# Predicted Effects of Nanobody Mutations at a Patiria miniata C-Type Lectin Domain Surface

## Target and binding site

The target is a C-type lectin domain-containing protein from the bat star *Patiria miniata*; the sequence may represent one domain of it. Many proteins of this fold recognize carbohydrates.

Target sequence: MRFFLKLILISAWLGIIPQSSQVNALCSTPYCPPPWLAFQGHCYQWVDKQMSWMDAERHCQMLSHPGKMVHLASIHSEEEDEFISDYVKEASGNPSNPPGYWMGYNDHQQENTFTWTDGSDSAYDNWQPREPNDSNGEDCVERHQFFNKWNDLDCSNKLTFVCKM

The binder is a nanobody, a single antibody domain that contacts its target mainly through three loops, CDR1 to CDR3.

Starting binder sequence: QVQLVESGGGLVQAGGSLRLSCAASGFTFPINYMAWYRQAPGKEREWVAAILTKNGLTKYADSVKGRFTISRDNAKNTVYLQMNSLKPEDTAVYYCYVFANEYYWGQGTQVTVSA

Residue numbers count along each chain as shown, not by an antibody numbering scheme. Structures and outcomes alike are computed: a structure prediction model's view of the interface decides how each variant fares, and no assay is involved.

The site combines strand residues (E142, H144, N151, D152, L153) with surrounding loops. It has three chemical characters: an aromatic patch at F146 and F147, acidic groups at E131, E142 and D152, and a mostly polar edge running through S156, N157 and K158. R130 adds a positive charge near the aromatic patch.

In the starting model, binder residues Y37, W47, A50 and Y97 gather around target F146, while L52, L57 and K59 reach F147. Binder K54 faces the acidic groups. N32, F99, N101 and E102 cover the edge around N157 and K158. Each variant below is built on the current lead, which at first is this starting design.

## F29Y and A50Y

This variant pairs F29Y in CDR1 with A50Y in CDR2. The pair appears strongly detrimental to predicted binding, and the starting design remains the current lead.

Before the change, F29 only grazes target S156, while the small A50 sits against F146. Afterwards the model places neither tyrosine reliably, so there are no new contacts to interpret. A50 lies in a packed region, and a bulky ring may not fit there, but the pairing leaves the two mutations' shares unresolved.

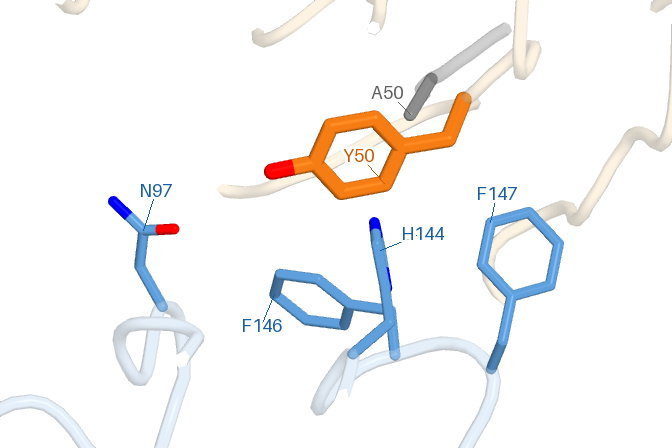
Close-up of A50Y, with the old side chain in gray, the new one in orange and target residues N97, H144, F146 and F147 in blue. Only one of the repeated predictions is pictured each time, with dashes for its possible hydrogen bonds; only those that persist from model to model count as bonds in the text.

## L52T and N101L

Here L52T in CDR2 is combined with N101L in CDR3. Once both are made, the binder is predicted to grip the target more tightly than the starting design does. Both mutations carry forward into a new current lead.

T52 keeps its contact with target F147 but loses the one with H144. L101 adds packing against S156 and keeps the hydrogen bonds its backbone makes to N157 and K158. Elsewhere, K54 now also touches N133. The added contact at L101 may help, but this variant cannot separate the two mutations.

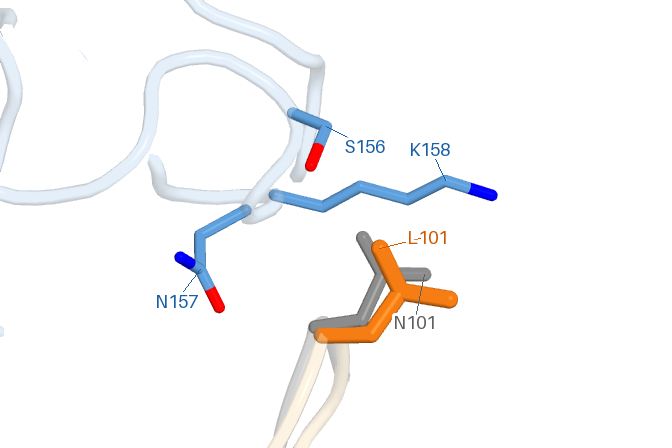
Close-up of N101L with target residues S156, N157 and K158.

## K54G and E102D

K54G removes a CDR2 side chain, and E102D shortens an acidic one in CDR3. The model suggests that the pair leaves affinity for the target far lower than before, so neither mutation is kept.

In the current lead, K54 forms salt bridges with target E131 and D152, and E102 forms one with K158. G54 has no steady contact with the target, and D102 only grazes K158. Loss of these charge pairs is a plausible reason for the drop, though the split between the two positions is unknown.

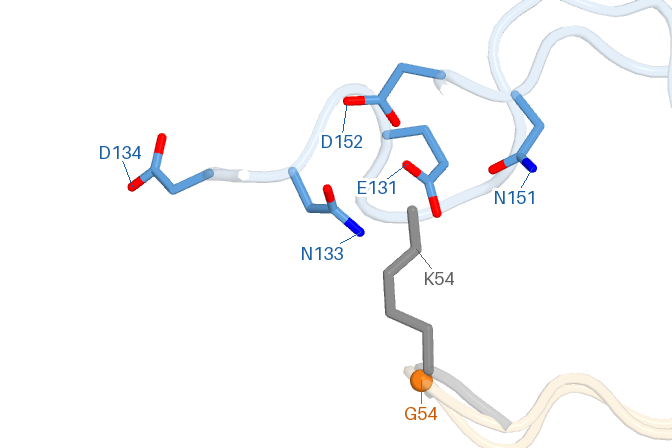
Close-up of K54G with target residues E131, N133, D134, N151 and D152.

## N32T

N32T is a single mutation in CDR1. Affinity of the binder for the target, with the current lead as reference, is predicted to decrease sharply, and N32 stays.

N32 packs against target L153 and hydrogen-bonds to N157. The model gives no dependable placement for T32. Threonine is polar but lacks asparagine's amide group, which may be what this spot needs. Because nothing else changes, the loss belongs to this substitution.

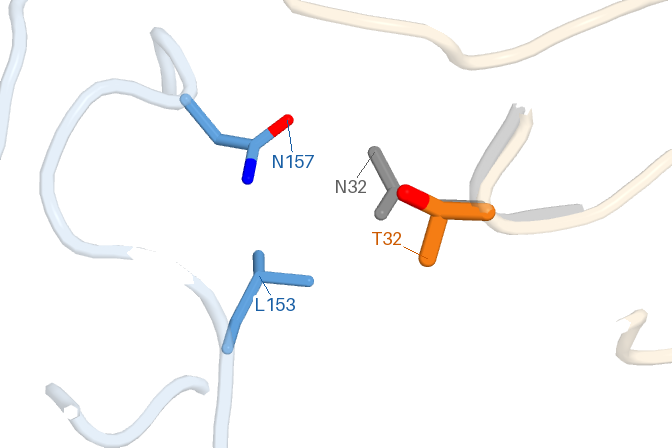
Close-up of N32T with target residues L153 and N157.

## T53V and L57D

This variant joins two CDR2 mutations, T53V and L57D. Together they appear beneficial to predicted binding, and both enter the current lead.

Position 53 has no steady target contact before or after. At position 57, leucine only packs against F147. D57 keeps that contact and adds a salt bridge with target R130 and a hydrogen bond to Q128. The new pairing of opposite charges is a likely contributor, although L57D is not tested without T53V.

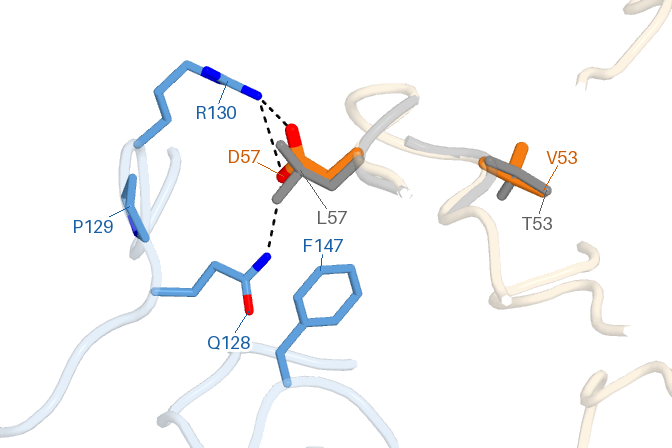
Close-up of L57D and T53V with target residues Q128, P129, R130 and F147.

## T52L and L101N

T52L and L101N return positions 52 and 101 to their starting residues, while V53 and D57 stay in place. With both made, the binder is predicted to grip the target more loosely than the current lead does. T52 and L101 are retained.

L52 still packs against F147, as T52 does. N101 loses the contact with S156 but keeps its backbone hydrogen bonds. Binder W47 also loses its contact with N97. These modest changes do not clearly explain the result, and the pair alone does not show which reversal matters.

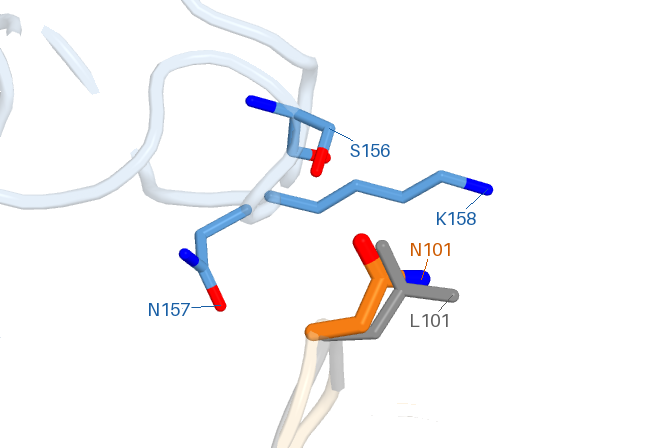
Close-up of L101N, from the variant that also carries T52L, with target residues S156, N157 and K158.

## L101N

L101N is now made alone, with T52 left in place. The model suggests that it leaves affinity for the target where it was, and the current lead keeps L101.

The contact with S156 disappears, while the backbone hydrogen bonds to N157 and K158 remain. Those bonds do not depend on the side chain's identity, which may be why the swap is tolerated. Set beside the previous variant, this result suggests that T52 matters more than L101 here, or that the two reversals are harmful only together.

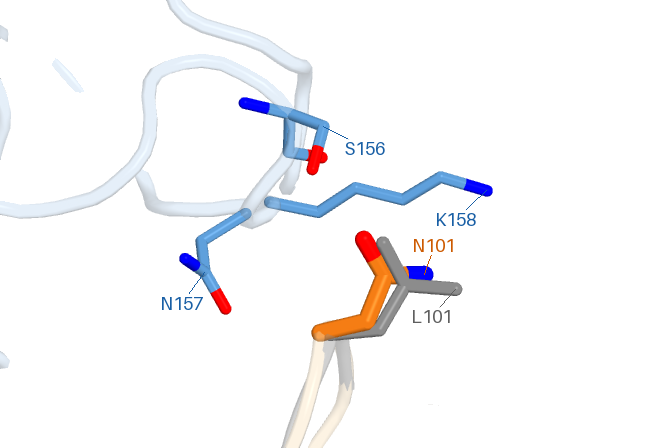
Close-up of L101N as a single mutation with target residues S156, N157 and K158.

## F29V and K59Y

F29V trims an aromatic side chain in CDR1, and K59Y introduces one in CDR2. Predicted affinity for the target, relative to the current lead, decreases sharply, and both mutations are dropped.

In the current lead, F29 packs against target D154, S156 and N157. The side chain of K59 hydrogen-bonds to the backbone of F146 and packs against F147. Neither replacement is placed with confidence. Valine offers less surface than phenylalanine, which may contribute, but the two effects cannot be separated.

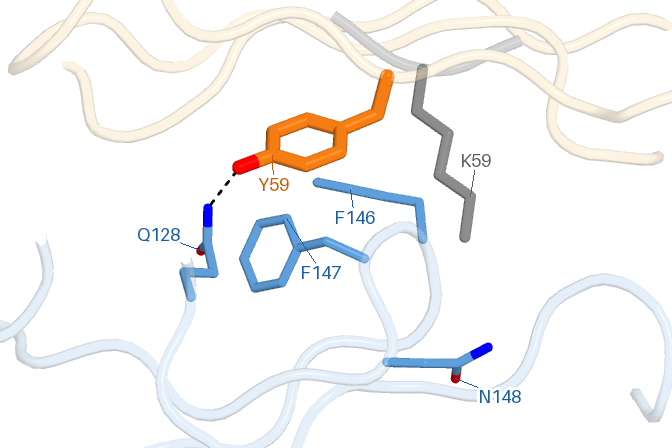
Close-up of K59Y with target residues Q128, F146, F147 and N148.

## Y33I and D57P

This variant combines Y33I in CDR1 with D57P in CDR2. The pair appears strongly detrimental to predicted binding, and the current lead stands.

Y33 hydrogen-bonds to target E142 and N151, whereas I33 only packs, against H144 and F146. P57 still touches F147 but loses the salt bridge with R130 and the hydrogen bond to Q128. T52 also loses its contact with F147. Both new side chains are nonpolar and cannot replace the lost polar contacts, a plausible cause that does not separate the two positions.

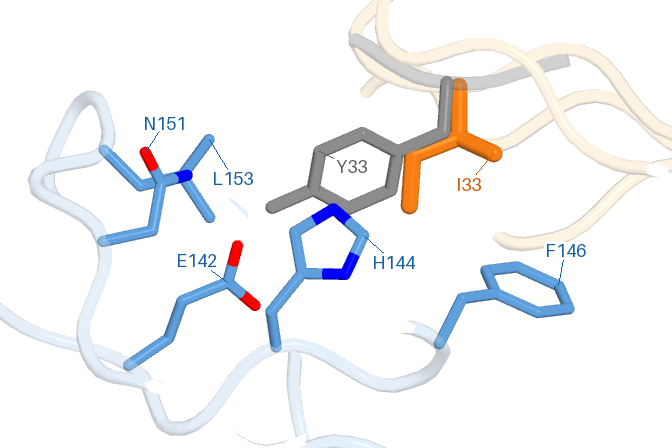
Close-up of Y33I with target residues E142, H144, F146, N151 and L153.

## D57N

D57N changes the CDR2 aspartate to its uncharged amide counterpart. Once it is made, the binder is predicted to grip the target more loosely than the current lead does, so D57 stays.

N57 still hydrogen-bonds to R130 and packs against F147, but the salt bridge and the bond to Q128 are gone. Y33 also loses its hydrogen bond to E142. Since the two side chains are similar in size, the missing negative charge is the likeliest reason.

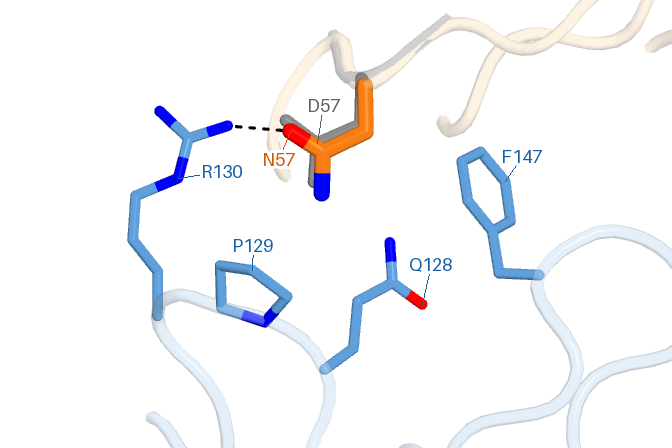
Close-up of D57N with target residues Q128, P129, R130 and F147.

## A35M

A35M enlarges a small CDR1 side chain. The model suggests that it leaves affinity for the target lower than before, and A35 is retained.

Both residues pack against F146. With M35, however, Y37 and Y97 lose their hydrogen bonds to Q145, and Y97 also loses its contact with F146. New contacts from K59 to F146 and from E102 to K158 do not appear to compensate. The larger side chain probably disturbs its neighbors.

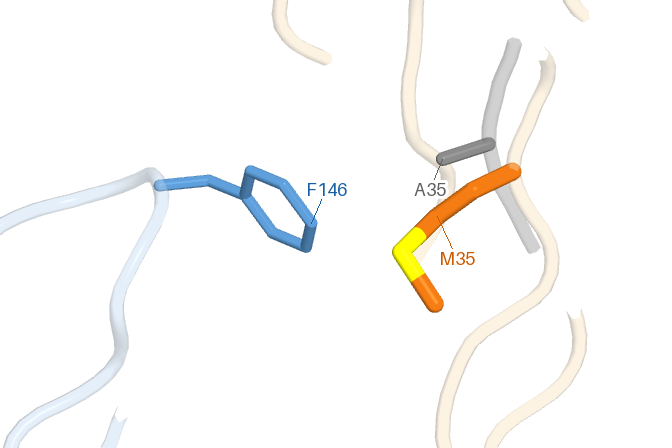
Close-up of A35M with target residue F146.

## N32L and A50Q

N32L in CDR1 is paired with A50Q in CDR2. Affinity of the binder for the target is predicted to decrease sharply against the current lead, and neither mutation is adopted.

The model settles on no reliable position for L32 or Q50. Leucine cannot make the hydrogen bond that N32 makes to target N157, which agrees with the loss seen for N32T alone. How much A50Q adds remains open.

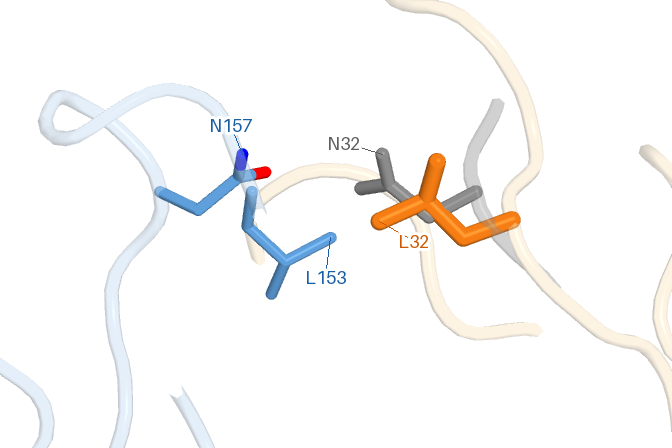
Close-up of N32L with target residues L153 and N157.

## K54L and F99N

This variant replaces a charged CDR2 residue through K54L and an aromatic CDR3 residue through F99N. The pair appears strongly detrimental to predicted binding, and K54 and F99 both stay.

K54 pairs with target E131 and D152, while F99 packs against N157 and L159. Neither new residue is positioned with confidence. Leucine has no charge to offer the acidic groups, and asparagine has no aromatic ring, so either change could contribute.

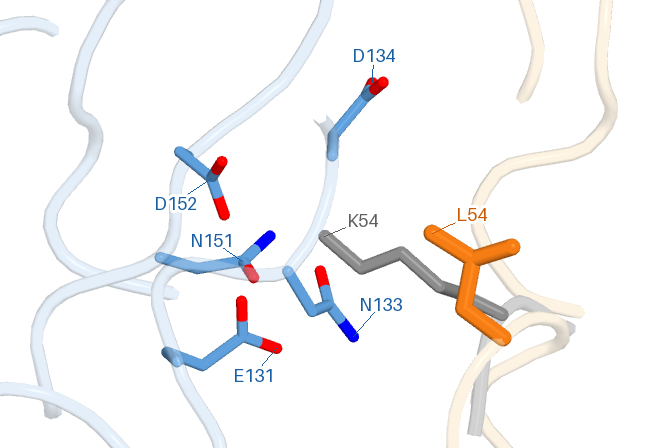
Close-up of K54L with target residues E131, N133, D134, N151 and D152.

## Y33R and L101D

Y33R places a positive charge in CDR1, and L101D places a negative one in CDR3. With both in place, the binder is predicted to grip the target about as tightly as the current lead does, and the lead is unchanged.

R33 forms a salt bridge with E142 and hydrogen bonds to H144 and Q145. D101 loses the contact with S156 and the backbone hydrogen bond to N157, and N32 loses its own bond to N157. Gains around position 33 may offset losses along the N157 edge.

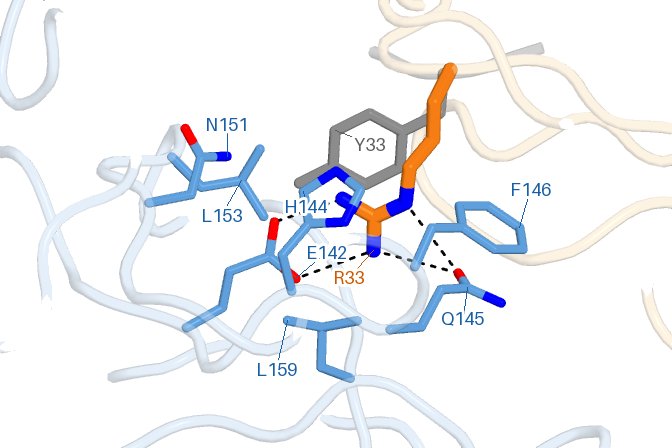
Close-up of Y33R with target residues E142, H144, Q145, F146, N151, L153 and L159.

## F99K

F99K is a single mutation in CDR3. The model suggests that it leaves affinity for the target lower than before, and F99 is kept.

K99 gains a hydrogen bond to the backbone of K158 and still packs against L159, but it loses the contact with N157. L101 also loses its contact with S156 and its backbone hydrogen bond to N157. A charged chain is probably a poor substitute for the aromatic ring here.

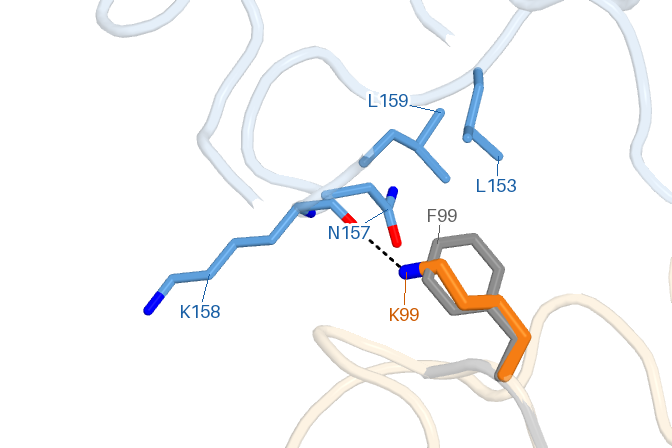
Close-up of F99K with target residues L153, N157, K158 and L159.

## Y33D

Y33D replaces the CDR1 tyrosine with a small acidic residue. Relative to the current lead, predicted affinity for the target increases, and D33 is carried forward.

The contacts do not explain this well. Y33 hydrogen-bonds to E142 and N151 and packs against E142 and H144. D33 hydrogen-bonds to H144 but lies near E142, which carries the same charge and should be unfavorable. The bond to H144 may help, but the source of the gain remains unclear.

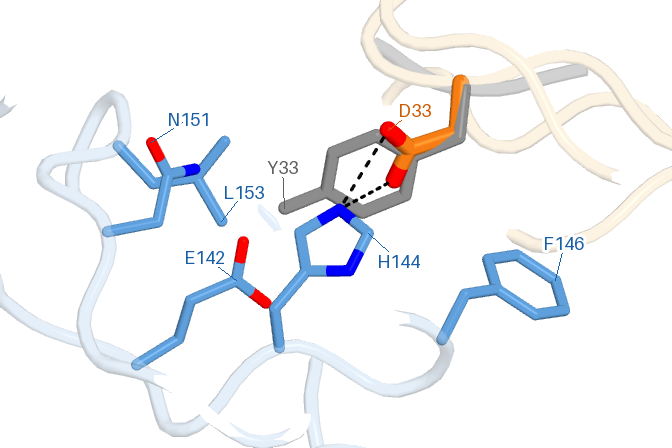
Close-up of Y33D with target residues E142, H144, F146, N151 and L153.

## K59N

K59N shortens a CDR2 side chain and removes its charge. The mutation appears inconsequential for predicted binding, and the current lead keeps K59.

N59 preserves both contacts: its side chain hydrogen-bonds to the backbone of F146 and packs against F147. The positive charge therefore seems unnecessary here, provided a polar side chain can still make that bond.

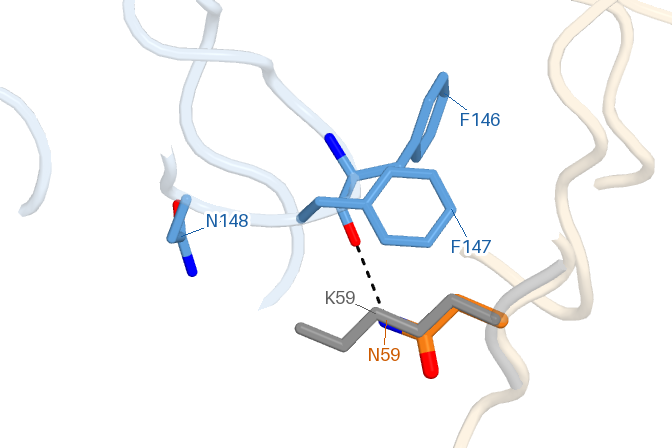
Close-up of K59N with target residues F146, F147 and N148.

## A100V and E102Y

The CDR3 mutations A100V and E102Y are made together. With both in place, the binder is predicted to grip the target more loosely than the current lead does, and neither is carried forward.

Position 100 only brushes N157 before and after. Y102 packs against Q50 and K158 but cannot form the salt bridge that E102 makes with K158. That lost charge pairing is the likelier cause, though A100V is not tested separately.

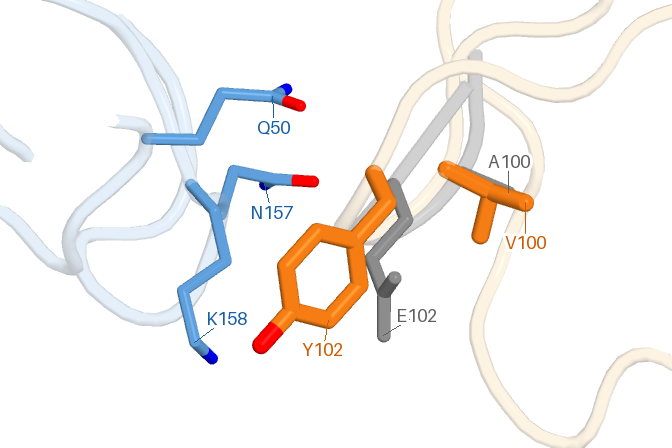
Close-up of E102Y and A100V with target residues Q50, N157 and K158.

## The best design

The best design is the lead established by Y33D. It carries Y33D, L52T, T53V, L57D and N101L, and is predicted to bind far better than the starting design.

Final binder sequence: QVQLVESGGGLVQAGGSLRLSCAASGFTFPINDMAWYRQAPGKEREWVAAITVKNGDTKYADSVKGRFTISRDNAKNTVYLQMNSLKPEDTAVYYCYVFALEYYWGQGTQVTVSA

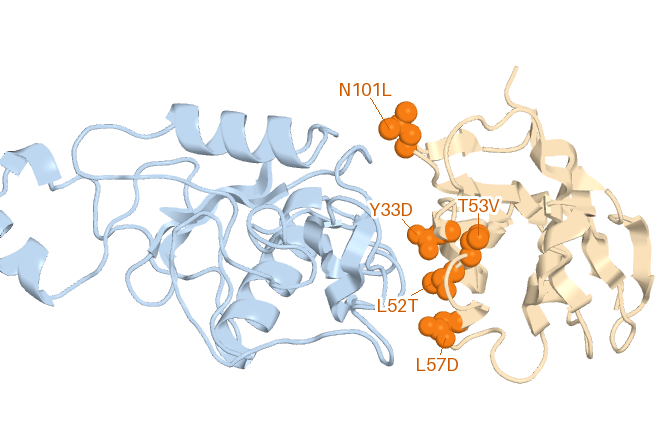
The whole final complex, with the target in pale blue, the binder in pale orange and the side chains that differ from the start as orange spheres.

## What this target wants from a binder

The predictions favor matching each part of the surface with its own chemistry. Facing the acidic groups E131 and D152, the binder does best with lysine at position 54; both variants that remove it fall sharply, though each also changes another residue. Near R130, an acidic residue at position 57 is favored, and D57N supports the value of its charge. Opposite K158, glutamate at position 102 looks preferable to aspartate or tyrosine, again from paired mutations only.

Along the N157 edge, asparagine at position 32 is the clearest single requirement. An aromatic residue at position 99 is also favored over lysine. Position 101 is more forgiving, since leucine and asparagine perform alike when the rest of the lead is unchanged.

Around F146, small residues are the safer choice: A35M weakens predicted binding, and larger residues at position 50 appear only in failing pairs. Position 59 accepts lysine or asparagine. Threonine at position 52 seems preferable to leucine, although that rests on comparing variants. Aspartate is the best residue seen at position 33, for reasons the contacts leave open.

The changes to avoid are those that strip charge from positions 54 or 57, replace N32, or add bulk at position 35. Y37, W47, Y97 and Y103 also contact the target in the final model, but they are never mutated here, so their importance remains untested.